# Reading a nanobody interface, mutation by mutation

The starting design is a nanobody modelled against a peptidase C39 domain-containing protein from Cyanophyceae.

Target sequence: MSFLGQNQAKLSSWQFIEMWVDPTSDLPYVLMLVGDVDGSYKIYDPTEGYKIVYSEQDYEKVKDFLLEDEYVQIGNRYQEDERNPLVA

Starting nanobody: QVQLVESGGGLVQVGGSLRLSCVVSGSVKRLFYMGWYRQAPGKRREMVADISYQGNAEYAGSVKGRFTISRDNAKKTSYLQMNNVKPEDTGVYYCRLGGPGSYWGQGTQVTVSS

Modelled complex:
Amino acid sequence: MSFLGQNQAKLSSWQFIEMWVDPTSDLPYVLMLVGDVDGSYKIYDPTEGYKIVYSEQDYEKVKDFLLEDEYVQIGNRYQEDERNPLVA
Amino acid sequence: QVQLVESGGGLVQVGGSLRLSCVVSGSVKRLFYMGWYRQAPGKRREMVADISYQGNAEYAGSVKGRFTISRDNAKKTSYLQMNNVKPEDTGVYYCRLGGPGSYWGQGTQVTVSS
Repeated sequence: MSFLGQNQAKLSSWQFIEMWVDPTSDLPYVLMLVGDVDGSYKIYDPTEGYKIVYSEQDYEKVKDFLLEDEYVQIGNRYQEDERNPLVA
Repeated sequence: QVQLVESGGGLVQVGGSLRLSCVVSGSVKRLFYMGWYRQAPGKRREMVADISYQGNAEYAGSVKGRFTISRDNAKKTSYLQMNNVKPEDTGVYYCRLGGPGSYWGQGTQVTVSS
């Protein structure tokens, strides 16, 4: 059954993005945590060309990686659902 | 007050092998990336290999299959195993610690001779 939007609901590989900062230095370091549609969670480093710092299948493990190094989340999680869903 | 000390450089014959080591000392949080770069005379410094905290390695195309990067997180050490070396591998090899605070070693000379 082809409902409007469902066959074309996602054109990207990610479900959400979170921004995290280490505020303990004079120039805070920023990382990007991405929840992917395949169930993985990856930390990207924008300062280093978006290299992957850490990746796990369990959000809490990825979050603990950040918390152990004193990172804090800035703002709210950004969900992919703002994308325009198209019906194929 | 972070120091990166390279060792293992020197003279090696074409087709030979050499192992470089880089030890990180000082007050540093998690070591996100440990990498090796090289600079030949008259050329720009180029990436050779990089390894993430979880052990995922990336290589320059010119060294794939010949060089292997590894790391020991407990010893804060990275290694570059150079096999089947070629004259174009000659240069100064620099250890790099990437991520917060980004640091470089002083370099170690590798000279490939026939």

Structures and outcomes alike are computed rather than measured, with each mutation's effect inferred from the modelled interface. Numbering is sequential along each chain, and residues are the binder's unless marked as the target's.

In CDR1, Lys29 forms salt bridges with target Asp22 and Glu70, and Arg30 with target Glu68. Phe32 rests against target Leu31, Val53, Phe65 and Tyr71, while Tyr33 lies along target Asp45, Glu48, Lys51 and Val53. In CDR2, Asp50 pairs with target Lys51, and Tyr53 and Gln54 meet the strand carrying target Tyr54. In CDR3, Arg96 and the Gly99 backbone engage target Glu48, and Pro100 touches target Tyr29.

Each trial mutates the parent, the best design so far.

## Trial 1

Q: With lysine in place of Phe32 and threonine in place of Gln54, how does predicted binding stack up against the parent's?

A: Far behind, with no reliable pose. Lysine plausibly brings a charge into the hydrophobic patch that Phe32 covers. Shorter threonine may also miss Gln54's hydrogen bond to the target Ser55 backbone.

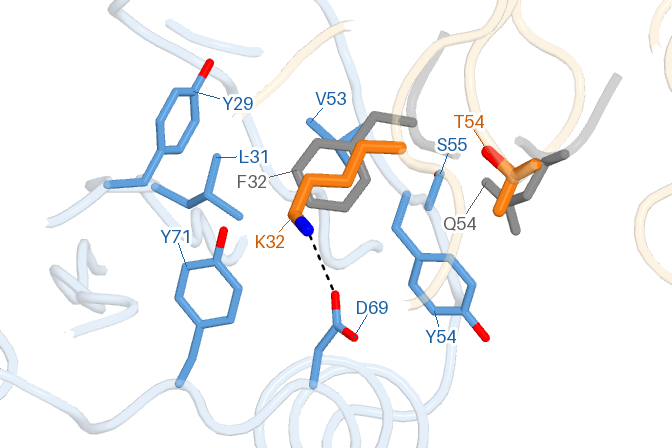
Lys32 and Thr54 near target Leu31, Val53 and Tyr54, with old side chains gray, new ones orange and target residues blue. Only one of the repeated predictions is pictured each time, with dashes for its possible hydrogen bonds; the text follows the consensus of the predictions, so the two can differ.

## Trial 2

Q: Is a variant with threonine in place of Arg30 and leucine in place of Tyr53 worth pursuing?

A: Not for binding, which is predicted to stay about level. Thr30 gives up the salt bridge to target Glu68 but hydrogen-bonds to target Asp69. Leu53 loses target Tyr54, and both new residues still touch target Phe65, which may explain the tolerance. The parent stays.

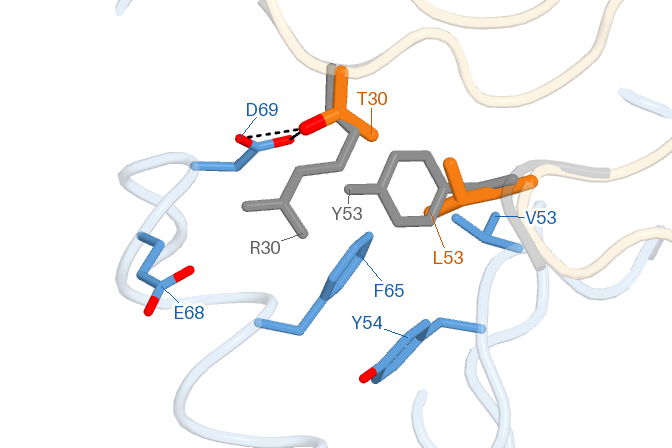
Thr30 and Leu53 with target Tyr54, Phe65, Glu68 and Asp69.

## Trial 3

Q: Do phenylalanine in place of Lys29 and glutamine in place of Tyr53 make a poorer binder?

A: Yes, a poorer one is predicted, and its placement is uncertain. Phenylalanine cannot reproduce Lys29's salt bridges or its hydrogen bonds to target Thr24 and the target Asp69 backbone. Glutamine may also suit target Phe65 less well than tyrosine does.

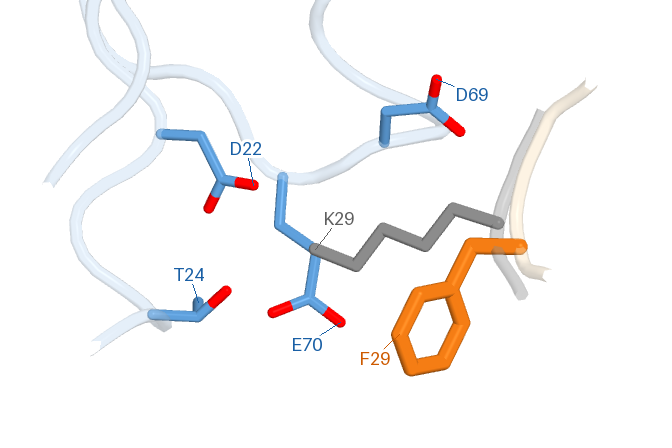
Phe29 with target Asp22, Thr24, Asp69 and Glu70.

## Trial 4

Q: Is the interaction likely to be reinforced by glycine in place of Asp50 and lysine in place of Ser102?

A: No, it is predicted to be undermined. Lys102 gains a salt bridge to target Glu48 and hydrogen bonds to target Tyr29 and Thr47, while Glu58 takes over Asp50's pairing with target Lys51. But Tyr33 loses contact with target Asp45 and Glu48, which may outweigh those gains.

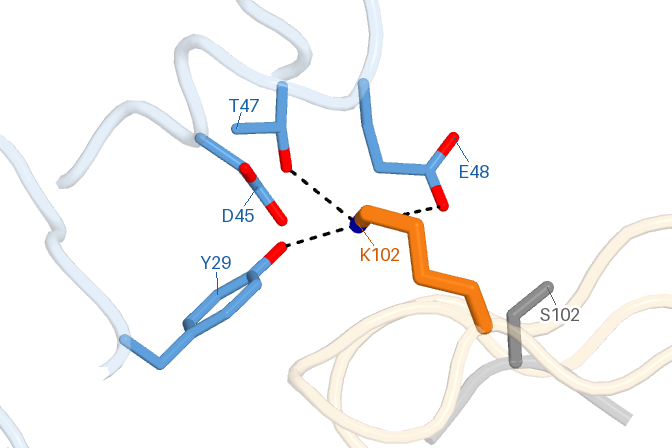
Lys102 with target Tyr29, Thr47 and Glu48.

## Trial 5

Q: How does a variant with glutamate in place of Tyr33, glycine in place of Tyr53 and serine in place of Gly99 compare?

A: It falls far behind in predicted binding, and no convincing pose emerges. Glutamate would bring negative charge beside target Asp45 and Glu48, glycine removes the ring that meets target Phe65, and serine may disturb the backbone bond to target Glu48. Any of these could contribute.

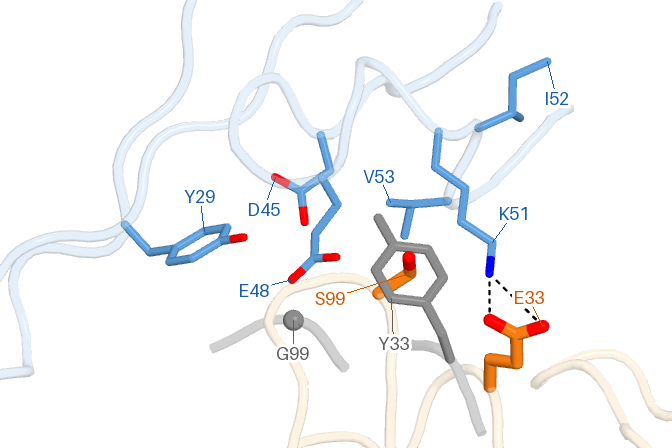
Glu33 and Ser99 with target Asp45, Glu48, Lys51 and Val53.

## Trial 6

Q: Are lysine in place of Asp50 and alanine in place of Gly99 worth pursuing?

A: No, predicted binding is much worse, with no dependable placement. Lys50 would face target Lys51 with a like charge. Alanine, like serine before it, may crowd a turn that needs glycine, though neither is tested alone.

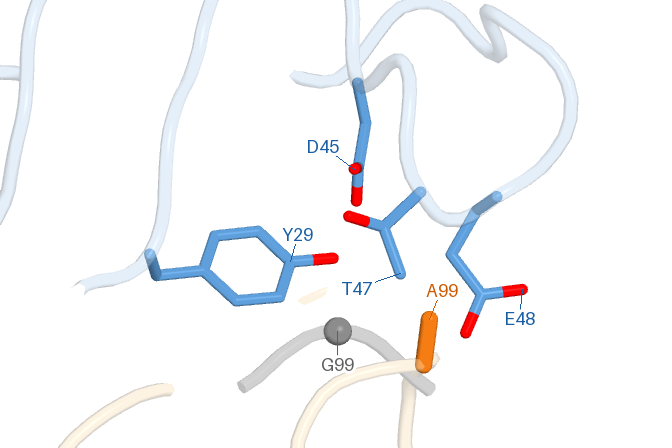
Ala99, with the variant laid onto the parent's pose, near target Tyr29, Asp45 and Glu48.

## Trial 7

Q: With proline in place of Lys29 and glycine in place of Gln54, is the nanobody a poorer binder?

A: Yes, the prediction is poorer and the pose unsettled. Proline offers no charge to target Asp22 and Glu70, and glycine has no side chain to lay against target Tyr54 and Ser55. Either loss could matter.

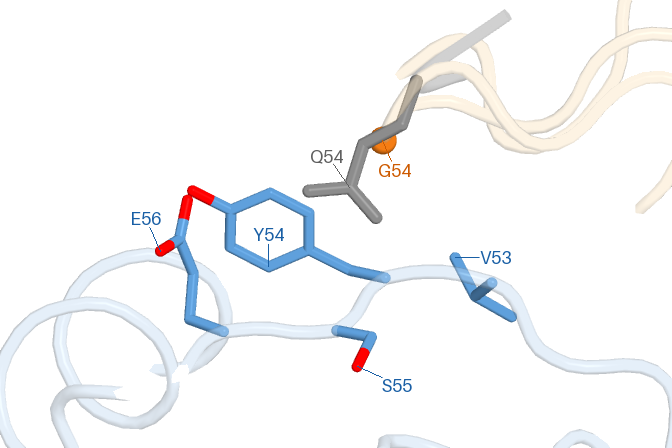
Gly54 with target Val53, Tyr54, Ser55 and Glu56.

## Trial 8

Q: Are leucine in place of Phe32, phenylalanine in place of Tyr33 and serine in place of Pro100 likely to reinforce the interaction?

A: Yes, it is predicted to be stronger, and this variant becomes the parent. Leu32 loses target Tyr71 but holds the rest of the hydrophobic patch. Phe33 gives up tyrosine's hydrogen bond to target Asp45, keeps its packing and adds target Ile52. Ser100 still touches target Tyr29. A better nonpolar fit is plausible, but no single mutation can take the credit.

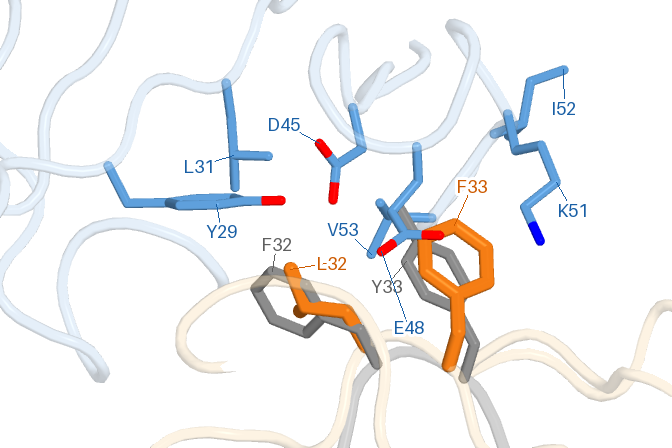
Leu32 and Phe33 with target Leu31, Asp45, Lys51, Ile52 and Val53.

## Trial 9

Q: Where do valine in place of Phe33, arginine in place of Gly98 and alanine in place of Ser100 leave predicted binding?

A: Behind the parent's. Arg98 gains a salt bridge to target Glu48, and Ala100 keeps target Tyr29. But Val33 reaches only target Lys51 and Val53, and Leu32 slips off target Leu31 and Val53 as binder Leu31 finds new partners. Losing the ring may unsettle CDR1.

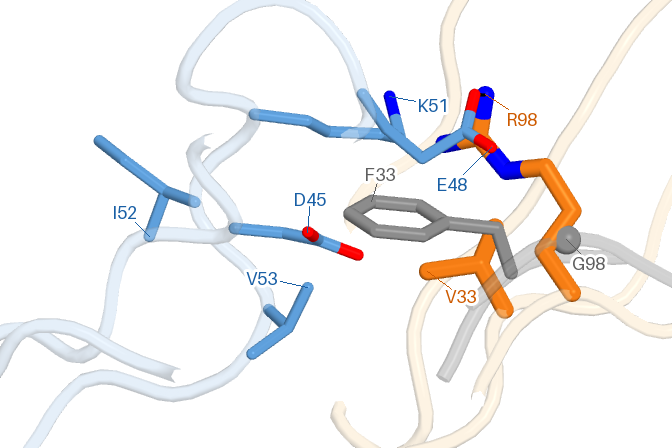
Val33 and Arg98 with target Asp45, Glu48, Lys51 and Val53.

## Trial 10

Q: Is it worth pursuing threonine in place of Gly98 with valine in place of Ser102?

A: No, predicted binding is weaker. Thr98 settles against target Glu48, which Val102 only grazes, and the Gly99 backbone bond to it is lost. Ser100 gains a hydrogen bond to target Asp22 but leaves target Tyr29, perhaps a poor exchange.

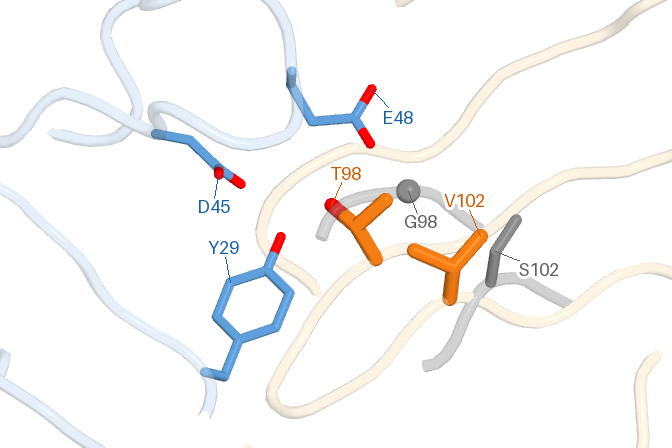
Thr98 and Val102 with target Tyr29, Asp45 and Glu48.

## Trial 11

Q: Does valine in place of both Gly98 and Ser102 give a poorer binder?

A: No, a better one is predicted, and it becomes the parent. Val98 also leans on target Glu48, and the Gly99 bond again goes. This time Ser100 reaches target Asp22 without leaving target Tyr29, and Lys29 gains packing against target Asp22.

Only position 98 differs from trial 10, so valine is favored over threonine here. Their shapes are similar, suggesting that a methyl suits this spot better than a hydroxyl.

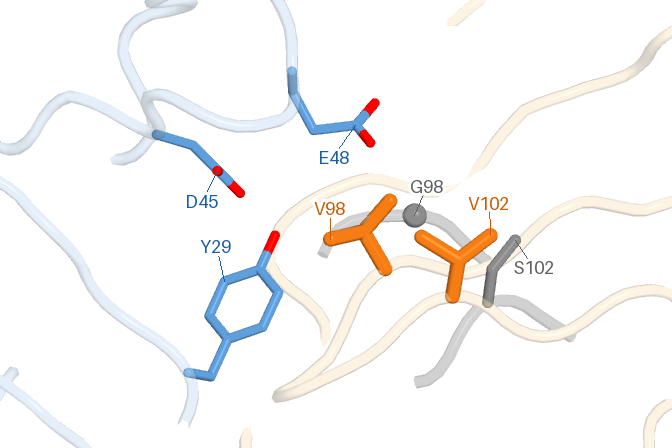
Val98 and Val102 with target Tyr29, Asp45 and Glu48.

## Trial 12

Q: Would tyrosine in place of Arg30, glutamine in place of Phe33 and isoleucine in place of Gln54 reinforce the interaction?

A: No, it is predicted to be badly undermined, with no trustworthy pose. Tyrosine cannot form the salt bridge to target Glu68, though trial 2 tolerates that loss. Tyrosine's bulk, the missing ring at 33 or the loss of Gln54's hydrogen-bonding amide may matter more.

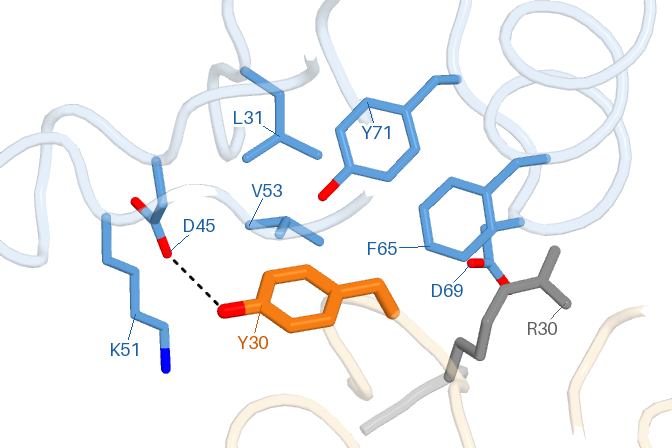
Tyr30 with target Phe65, Asp69 and Tyr71.

## Trial 13

Q: With serine in place of both Arg96 and Gly101, how does the variant stack up?

A: Far behind in predicted binding. Neither serine keeps steady contact with the target. Gly101 only brushes target Tyr29 in the parent, so losing Arg96's salt bridge to target Glu48 is the more obvious suspect, although the loop may also need that glycine.

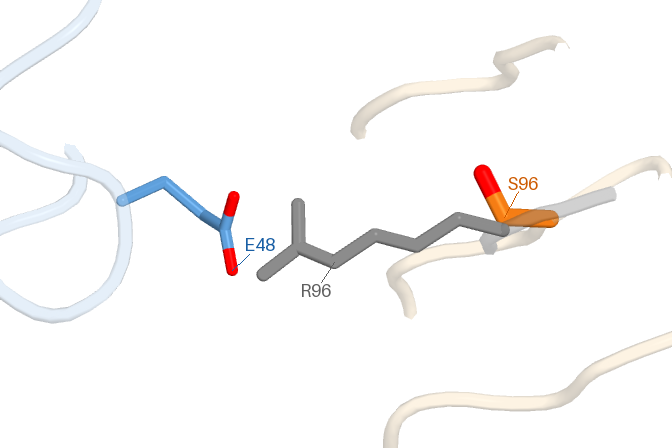
Ser96 with target Glu48.

## Trial 14

Q: Are glycine in place of Val98 and leucine in place of Ser100 worth pursuing?

A: No, binding is expected to be worse. Gly98 makes only glancing contact with target Glu48. Leu100 still meets target Tyr29 but has no hydroxyl for target Asp22, and Tyr53 loses target Tyr54. These losses plausibly add up.

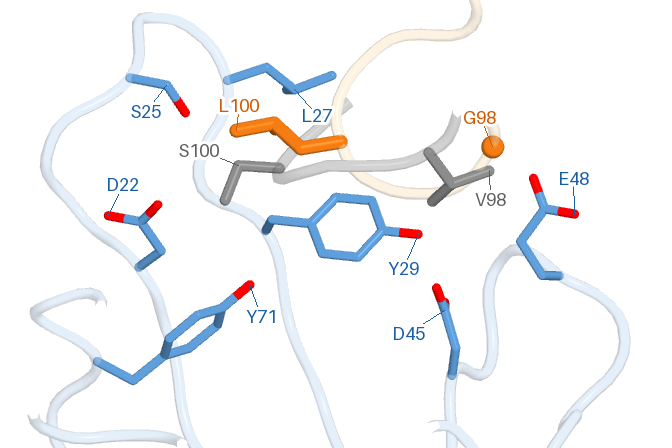
Gly98 and Leu100 with target Asp22, Tyr29 and Glu48.

## Trial 15

Q: Do glycine in place of Leu31 and serine in place of Gly55 make a poorer binder?

A: No, the predicted binding is better, and this variant becomes the parent. Neither position steadily touches the target before or after, so contacts do not explain the gain. An effect on loop shape is possible.

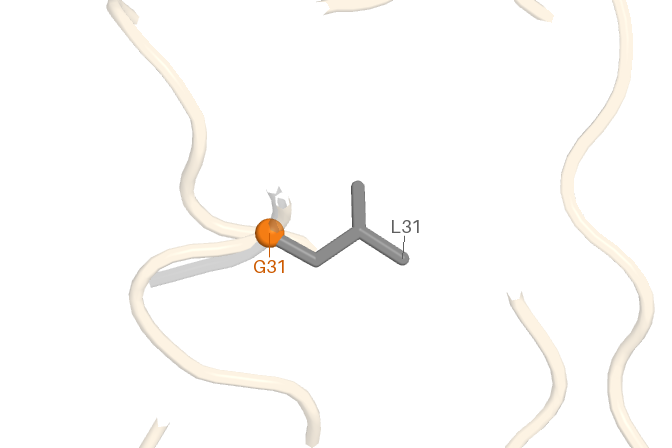
Binder Gly31, with no target residue close enough to be drawn.

## Trial 16

Q: Is the interaction likely to be reinforced by asparagine in place of Glu58 and tyrosine in place of Gly101?

A: No, it is predicted to weaken. Asn58, like the glutamate, only skims target Lys51, and Tyr101 finds no steady partner. Ser100 loses a hydrogen bond to target Tyr71, and the Arg30 backbone loses its bond to target Asp69. The bulky ring may shift CDR3.

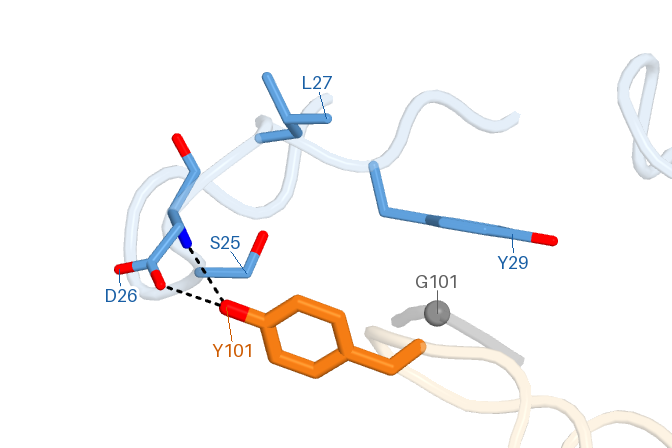
Tyr101 with target Ser25, Asp26, Leu27 and Tyr29.

## What this target wants

The best design comes from trial 15 and carries Gly31, Leu32, Phe33, Ser55, Val98, Ser100 and Val102. It is predicted to bind far better than the start, with moderate confidence in the modelled interface.

Final nanobody: QVQLVESGGGLVQVGGSLRLSCVVSGSVKRGLFMGWYRQAPGKRREMVADISYQSNAEYAGSVKGRFTISRDNAKKTSYLQMNNVKPEDTGVYYCRLVGSGVYWGQGTQVTVSS

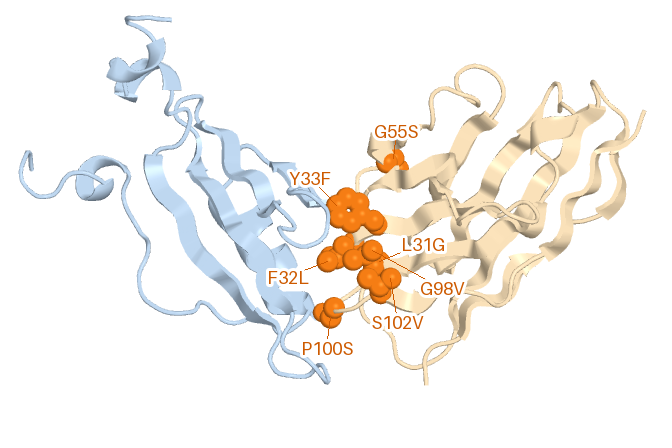
The whole final complex, with the target pale blue, the binder pale orange and side chains that differ from the start as orange spheres.

Because the mutations come in groups, most preferences remain inferences. The predictions favor a hydrophobic center: leucine at 32 against target Tyr29, Leu31, Val53 and Phe65, and an aromatic ring at 33 spanning target Asp45, Glu48, Lys51, Ile52 and Val53.

Around it they favor complementary charges: Lys29 for target Asp22 and Glu70, Arg96 for target Glu48, and Asp50 for target Lys51. Gln54 supplies a hydrogen bond to the target Ser55 backbone, Ser100 a small hydroxyl for target Asp22 and Tyr71, and Val98 a nonpolar contact with target Glu48. Positions 30 and 53 flank target Phe65 and tolerate some change.

The predictions argue against charge at 32, losing the ring at 33, removing or reversing the paired charges at 29, 50 and 96, and replacing Gly99 or Gly101. They also suggest that a new salt bridge is a poor trade when the central packing slips.